The target is an N-acetyltransferase domain-containing protein.

Target sequence: MEIEIRKAEREDLPAIIGLFADDLLGGHGDTTEPEAFGVYLSAFEKITASAHQTLFVACIGDEVVGTFQTAVSTSLPGRGSSSLVIEAVQTREDMRGRGIGARMIRHAIAEARERGAAKVRLTSNAVRVDAHRFYERLGFERSHFGFKTQVK

Starting minibinder sequence: VEELEKKIISLFREGKLEEVFQVAKDWLDEKYDKDAEGSYKLLKELKIGENIPLKLEVGRKKDNEFFFYILDENNVVYMLMHFRLKKRKR

Predicted structure:
């Protein structure tokens, strides 16, 4: 089973949206309803226009089986150090446990190396205990807390 | 895809929805040597005389499942066509 990681194309959007809409634990409110497609297309266009963000898909043959985003963040602390942030990681539910997630994370680490980032960071939903163990097996340290608030 | 887009948008502006659907089906049938089956849904109508820019986006979910979207420049969806490819009859 050969897994190909490549940059997402606009043609991939229905498949990617489906991955998020099927994720009940994500809680992002995603939908495959046709009326919402334009919102996702607009977001895709913003991501594609950014020099700092990249959306990827993992494919087996012509089927999208996973997706993730990377964003390069530079901060003044650490004398202008860069981090690569992994976001929006999703594997198609019927393909879970087949190493797709690990392949995607390894690709992101290689991307960070090519971009000269010193670190790779991510956050994981606190209720996803299996995801925490997964990332720890891949060498991530659980060293920081994530805080969020809604903007009103 | 540019030539397909021009033809589809022209027919859509004329309200010829069945012809829009048939053009998209024919394009898929020729490109993949298949017999595409599907349906369409009109989500928003152009007002009479409305001359806004429109575009066509083609998406794929599996190797045999295609989506055609007609949108304006603000990505508001006007029409969706959804197809599945099947073997041609011999």
């Amino acid at each position: 089973m050969e897994i190909e990681i490549r940059k997402a194309e606009r043609e991939d959007l229905p498949a990617i949206i489906g991955l998020f809409a099927d994720d009940l634990l994500g809680g992002h409110g995603d939908t495959t309803e046709p009326e919402a497609f334009g919102v996702y297309l607009s977001a895709f266009e913003k991501i594609t226009a950014s020099a700092h963000q990249t959306l990827f898909v993992a494919c087996i043959g012509d089927e999208v089986v996973g997706t993730f985003q990377t964003a390069v963040s530079t901060s003044l602390p650490g004398r202008g150090s860069s981090s690569l942030v992994i976001e929006a990681v999703q594997t198609r539910e019927d393909m879970r446990g087949r190493g797709i997630g690990a392949r995607m994370i390894r690709h992101a680490i290689a991307e960070a190396r090519e971009r000269g980032a010193a670190k790779v960071r991510l956050t994981s939903n606190a209720v996803r205990v299996d995801a925490h163990r997964f990332y720890e097996r891949l060498g991530f340290e659980r060293s920081h807390f994530g805080f969020k608030t809604q903007v009103k | 895809v540019e030539e397909l887009e021009k033809k589809i948008i022209s027919l859509f502006r004329e309200g010829k929805l069945e012809e829009v659907f048939q053009v998209a089906k024919d394009w898929l049938d020729e490109k993949y040597d298949k017999d595409a089956e599907g349906s369409y849904k009109l989500l928003k109508e152009l007002k009479i005389g409305e001359n806004i820019p429109l575009k066509l986006e083609v998406g794929r979910k599996k190797d045999n499942e295609f989506f055609f979207y007609i949108l304006d420049e603000n990505n508001v969806v006007y029409m969706l066509m959804h197809f599945r490819l099947k073997k041609r009859k011999r």

All structures and effects of edits described here are computed predictions, not measurements.

## Design 1: D63S

Q: What happens when D63S puts a neutral serine in a binder loop?

A: The design ranks higher than the start. Binder D63 lies close to target E63, and both are negatively charged. Serine only grazes target D62 and E63, so the gain probably comes from relieving repulsion. This design becomes the current lead.

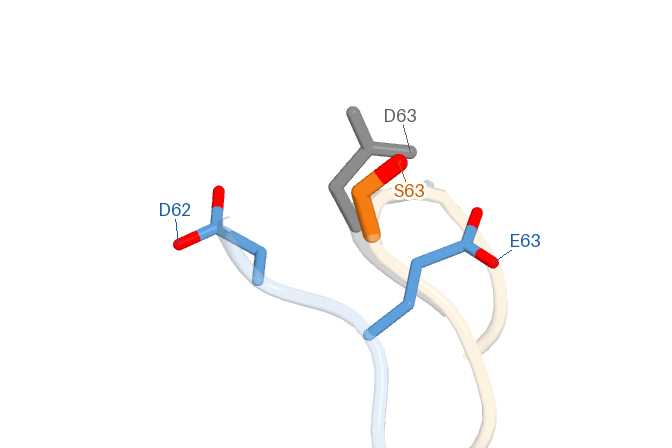
D63S beside target D62 and E63, with the old side chain in gray, the new one in orange and target residues in blue. Only one of the repeated predictions is pictured each time, with dashes for its possible hydrogen bonds; the description keeps to bonds found in a majority of the models.

## Design 2: L71F

Q: How does L71F, an aromatic ring in the binder's third strand, compare with the current lead?

A: It is strongly disfavored by the calculation. Leucine rests against target L41, and phenylalanine reaches target R10 as well. However, binder K55 loses its salt bridge to target E45, while binder E57 leaves target L41 and approaches the like-charged E11. The larger ring seems to disturb its neighbors, and L71 stays.

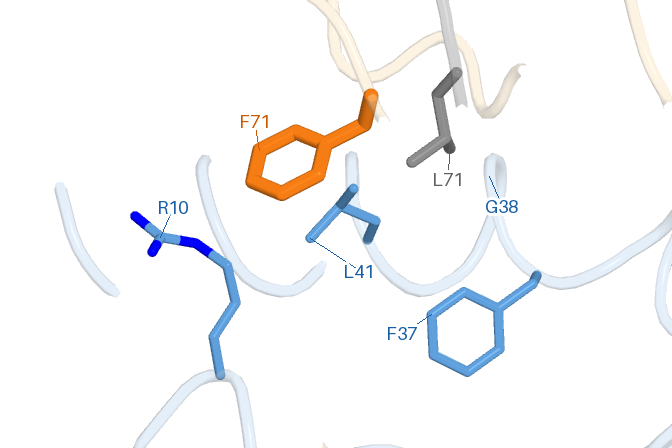
L71F with target R10, F37, G38 and L41.

## Design 3: K62R

Q: Does it matter if K62R trades one positive side chain for another in the binder's second strand?

A: The edit is predicted to be beneficial. Lysine hardly reaches target E63, whereas arginine forms a salt bridge with it and lies against target R92 despite their shared charge. Binder S63 also gains hydrogen bonds to E63. These additions appear to outweigh any repulsion, and the current lead now carries D63S and K62R.

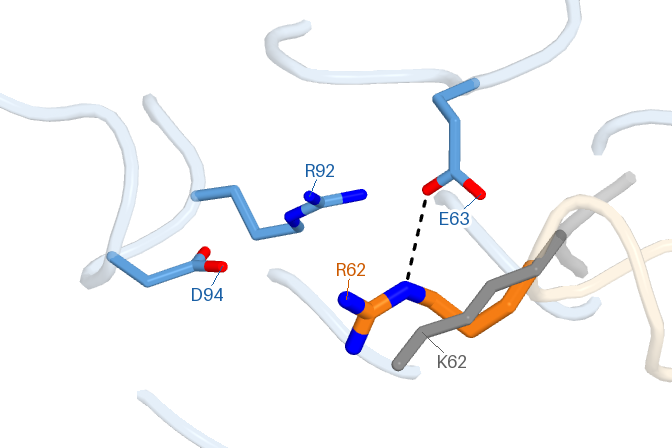
K62R with target E63, R92 and D94.

## Design 4: E57Y and G59Y

Q: What follows when E57Y and G59Y place two tyrosines in the second strand?

A: The design ranks far lower. In the current lead, binder E57 forms a salt bridge with target R10 and touches L41, while binder G59 skims target E11 and P14. The variant cannot be placed reliably on the target. Lost charge pairing or crowding at the former glycine could be responsible, and neither edit is kept.

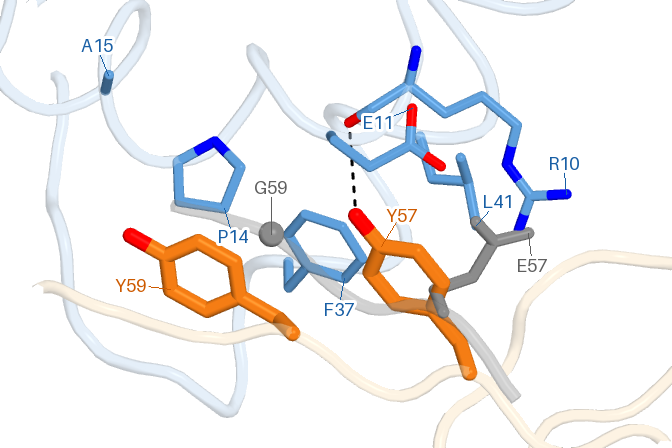
E57Y and G59Y with target R10, E11, P14 and L41.

## Design 5: N75R

Q: How does N75R, a long positive side chain in a binder loop, fare?

A: It comes out behind in the prediction. Binder N75 sits against target G38 and L41 and hydrogen bonds to S42 and E45. Arginine keeps the packing but replaces those bonds with a salt bridge to E45, while binder K55 loses its own. The new charge pair thus seems merely to displace an existing one.

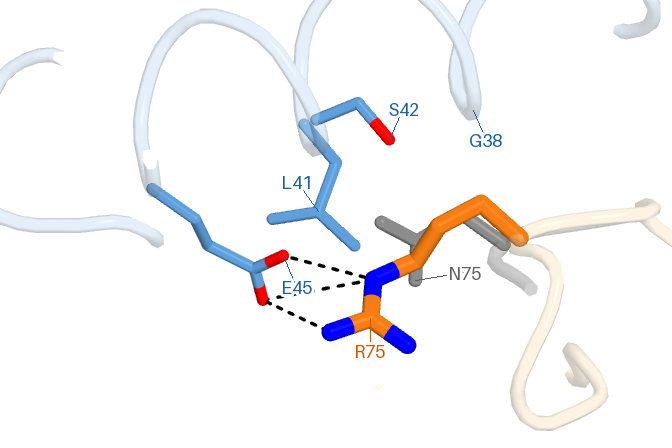
N75R with target G38, L41, S42 and E45.

## Design 6: N75I

Q: What about N75I, a branched hydrophobic residue at the same position?

A: It is predicted to be strongly deleterious. Isoleucine cannot make the side-chain hydrogen bonds to target S42 and E45, and it touches only G38. Both this position and binder L71 lose contact with target L41, so poorer packing probably adds to the cost.

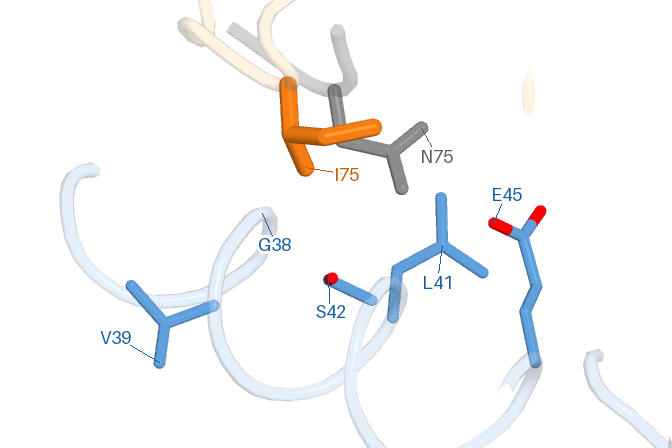
N75I with target G38, L41, S42 and E45.

## Design 7: Y69M

Q: What does Y69M do by exchanging a ring for a flexible chain in the third strand?

A: It ranks lower than the current lead. Methionine touches target F37 just as tyrosine does, but binder L71 no longer meets target L41. The rigid ring may help hold this strand against the target helix, and Y69 is retained.

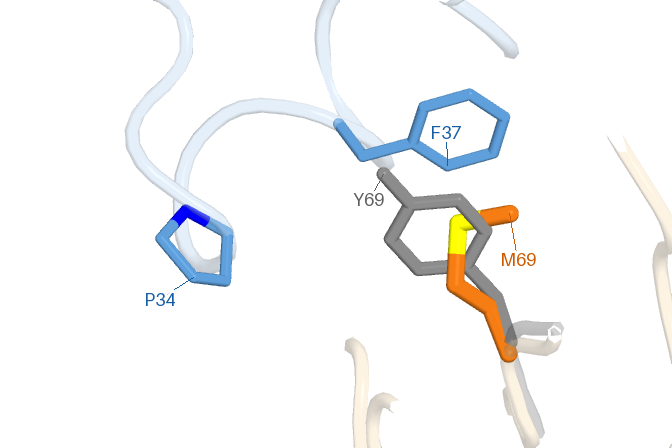
Y69M with target P34 and F37.

## Design 8: L43Y and N75M

Q: How do the two loop edits L43Y and N75M perform together?

A: They come out far behind in the prediction. Tyrosine keeps the leucine's contacts with target P34 and E35. Methionine still meets target G38 and L41 but lacks the hydrogen bonds of binder N75, and binder L71 separates from target F37 and L41. This resembles other N75 replacements, although the share of each edit is unknown.

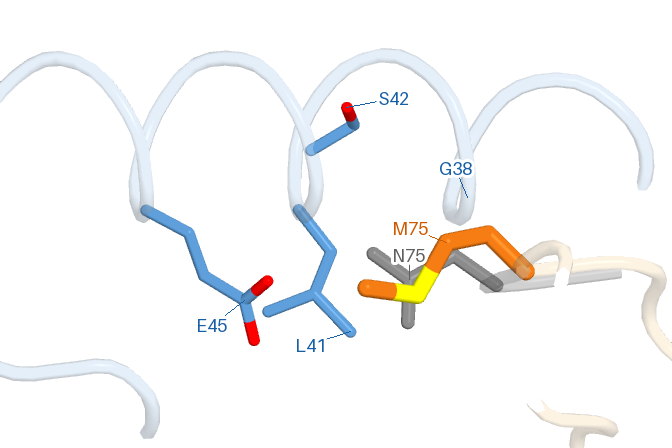
N75M with target G38, L41, S42 and E45.

## Design 9: L43K

Q: What is the effect of L43K, which gives this loop position a positive charge?

A: It is predicted to be neutral. Leucine touches target P34 and E35, while lysine touches only P34 and forms no salt bridge with E35. The position appears not to require leucine, but the current lead is unchanged.

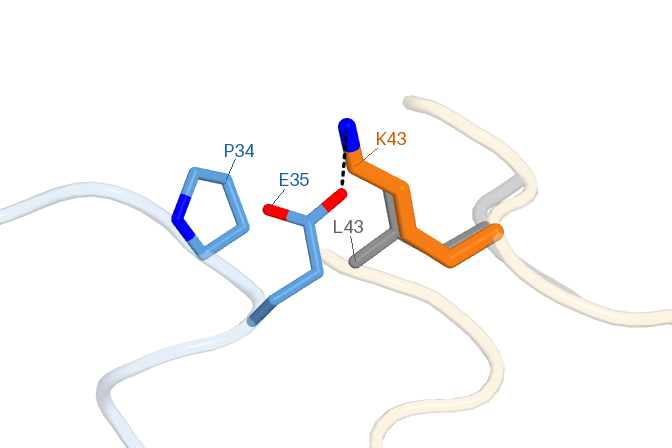
L43K with target P34 and E35.

## Design 10: R60F and K61F

Q: What if R60F and K61F turn two positive residues of the second strand aromatic?

A: The pair is disfavored by the calculation. Binder F60 keeps the backbone hydrogen bond to target E11 and adds one to A15, but the arginine's salt bridge to target D62 disappears. Binder F61 covers target P14 and A15 as lysine does, and binder S63 loses its backbone hydrogen bond to target E63. Losing polar contacts with this acidic loop is a plausible cause.

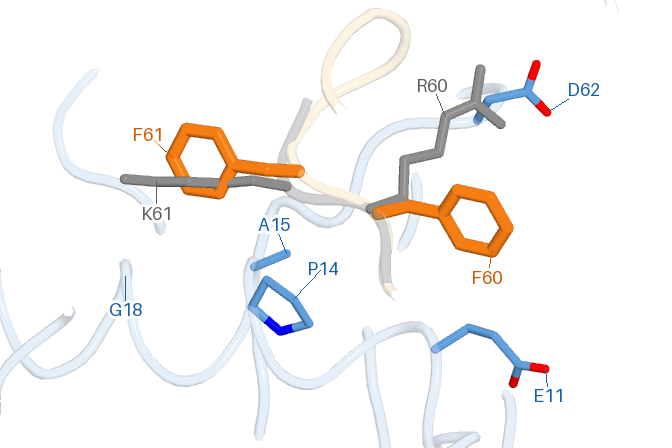
R60F and K61F with target E11, P14, A15 and D62.

## Design 11: R60V and R62W

Q: Where does the design rank when R60V and R62W replace two arginines with hydrophobic residues?

A: It ranks lower. Valine preserves the backbone bond to target E11, and tryptophan still leans on target R92. The salt bridges to target D62 and E63 both vanish, as do the hydrogen bonds from binder S63. The acidic loop again seems to prefer positive partners, though neither edit is tested alone.

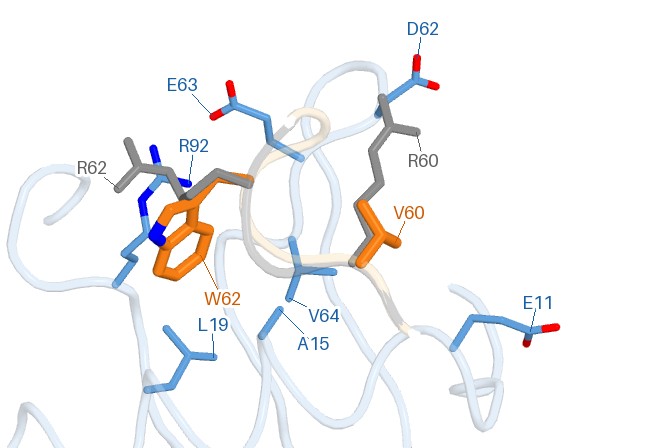
R60V and R62W with target E11, D62, E63 and R92.

## Design 12: N75L

Q: How does N75L, a nonpolar side chain shaped much like asparagine, compare?

A: It is predicted to destabilize the complex. Leucine fits against target G38, L41 and S42 but gives up the hydrogen bonds to S42 and E45. Binder L71 also loses target F37 and L41. Binder E57 and Y69 gain packing on target F37 and P34, respectively, apparently too little to compensate.

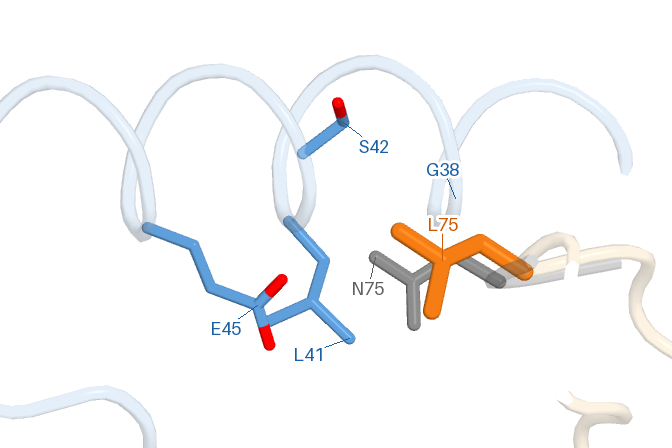
N75L with target G38, L41, S42 and E45.

## Design 13: F67G and N75L

Q: What happens when F67G removes a third-strand side chain alongside N75L?

A: The design comes out behind the current lead in the prediction. Binder F67 rests on target P14, whereas glycine makes no lasting contact. As with N75L alone, the hydrogen bonds at position 75 and the packing of binder L71 are lost. Since N75L already ranks lower by itself, this says little about F67G.

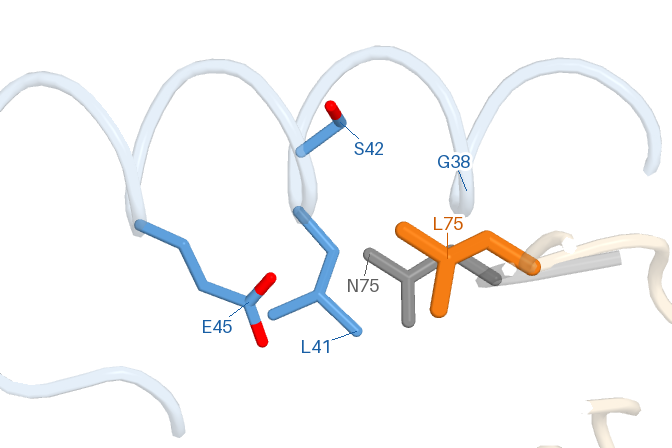
N75L with target G38, L41, S42 and E45.

## Design 14: L71Y

Q: What does L71Y, a ring bearing a hydroxyl, do in the third strand?

A: It ranks far lower. Leucine touches target F37 and L41, but tyrosine keeps only L41. As with L71F, binder K55 loses target E45, binder N75 loses target G38, and binder E57 nears the negative target E11. A new hydrogen bond from binder Y69 to the backbone of target R10 does not rescue it. Both results suggest that a ring is too bulky here.

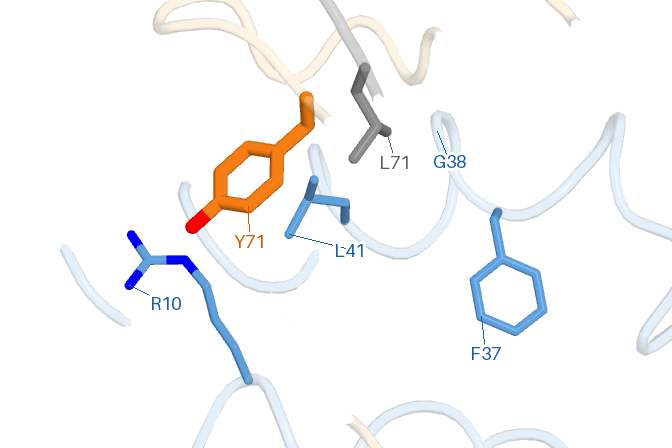
L71Y with target R10, F37, G38 and L41.

## Design 15: K55F and R62P

Q: How does the second strand respond to K55F and R62P?

A: The pair is predicted to destabilize the complex greatly. The edits remove the side chains that form salt bridges with target E45 and E63, and proline may also distort the strand. No dependable binding arrangement emerges, so these explanations remain tentative.

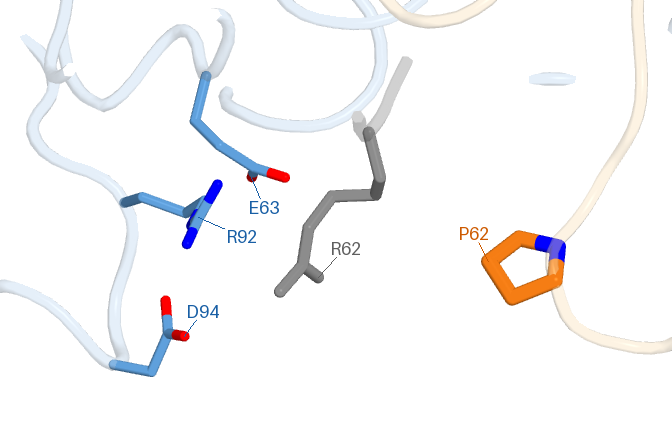
R62P, with the variant laid onto the earlier design's pose, beside target E63, R92 and D94.

## Design 16: N75F and V77F

Q: What comes of N75F and V77F, two phenylalanines in one binder loop?

A: They are strongly disfavored by the calculation. In the current lead, binder N75 hydrogen bonds to target S42 and E45, and binder V77 just brushes target P34, F37 and G38. Two rings may not fit beside this helix, but the variant's placement is too uncertain to show its contacts.

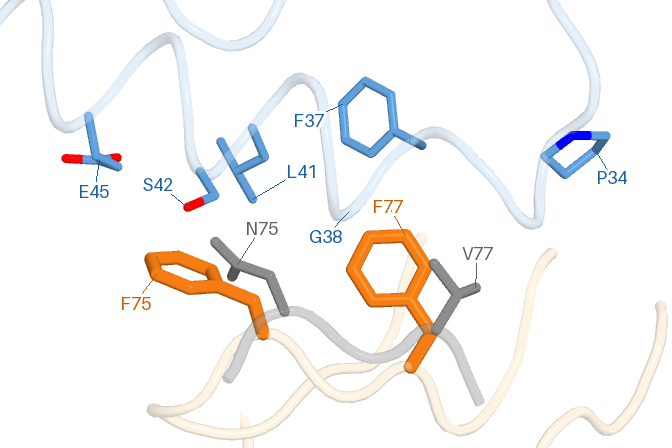
N75F and V77F with target P34, F37, G38, L41, S42 and E45.

## Design 17: F67A and L80D

Q: What results when F67A shortens a third-strand side chain and L80D puts a negative charge in the fourth strand?

A: The design ranks far higher. Alanine only grazes target P14, where phenylalanine packs, and aspartate touches target P34 as leucine does. Binder Y69 gains contact with P34, while binder L71 loses target F37. These contacts do not explain so large a gain, and neither edit can be credited alone. Both join the current lead.

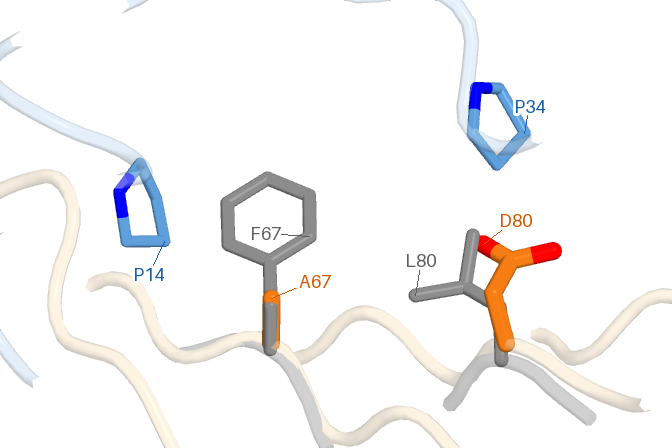
F67A and L80D with target P14 and P34.

## The highest-ranked design

Design 17 is the best of the series. It carries K62R, D63S, F67A and L80D, ranks far higher than the start, and has a confidently predicted interface.

Final sequence: VEELEKKIISLFREGKLEEVFQVAKDWLDEKYDKDAEGSYKLLKELKIGENIPLKLEVGRKRSNEFAFYILDENNVVYMDMHFRLKKRKR

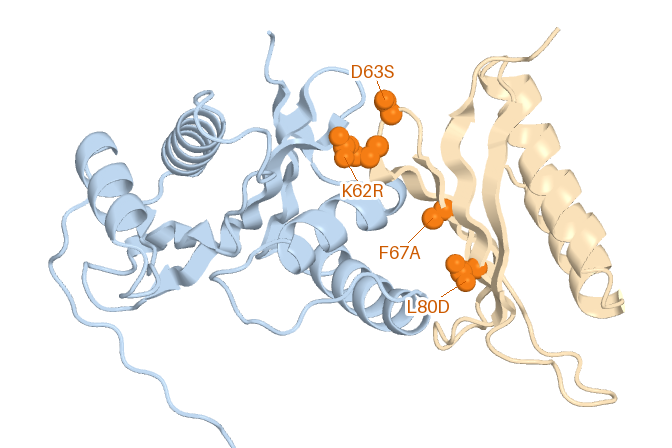
The whole final complex, with the target in pale blue, the binder in pale orange and side chains that differ from the start as orange spheres.

## What this target wants from a binder

Facing the target's acidic D62 and E63, the predictions favor arginines at binder positions 60 and 62 and a small, neutral serine at 63. In the final complex, binder R60 forms a salt bridge with target D62 and a backbone hydrogen bond with E11. Binder S63 hydrogen bonds to target E63, while binder R62 now packs against target E63 and R92 without its earlier salt bridge.

Along the target helix from P34 to E45, the predictions favor tyrosine at binder position 69, leucine at 71 and asparagine at 75, whose hydrogen bonds to target S42 and E45 no tested replacement reproduces. Binder K41, K55 and E57 supply opposite charges for target E35, E45 and R10, respectively. Binder position 43 accepts leucine or lysine, and A67 with D80 is favored as a pair for reasons that remain unclear.

The predictions argue against a negative charge at binder position 63, aromatic rings at 71, and hydrophobic residues or arginine at 75. They also disfavor trading the second strand's salt bridges for hydrophobic side chains, although that evidence comes only from paired edits.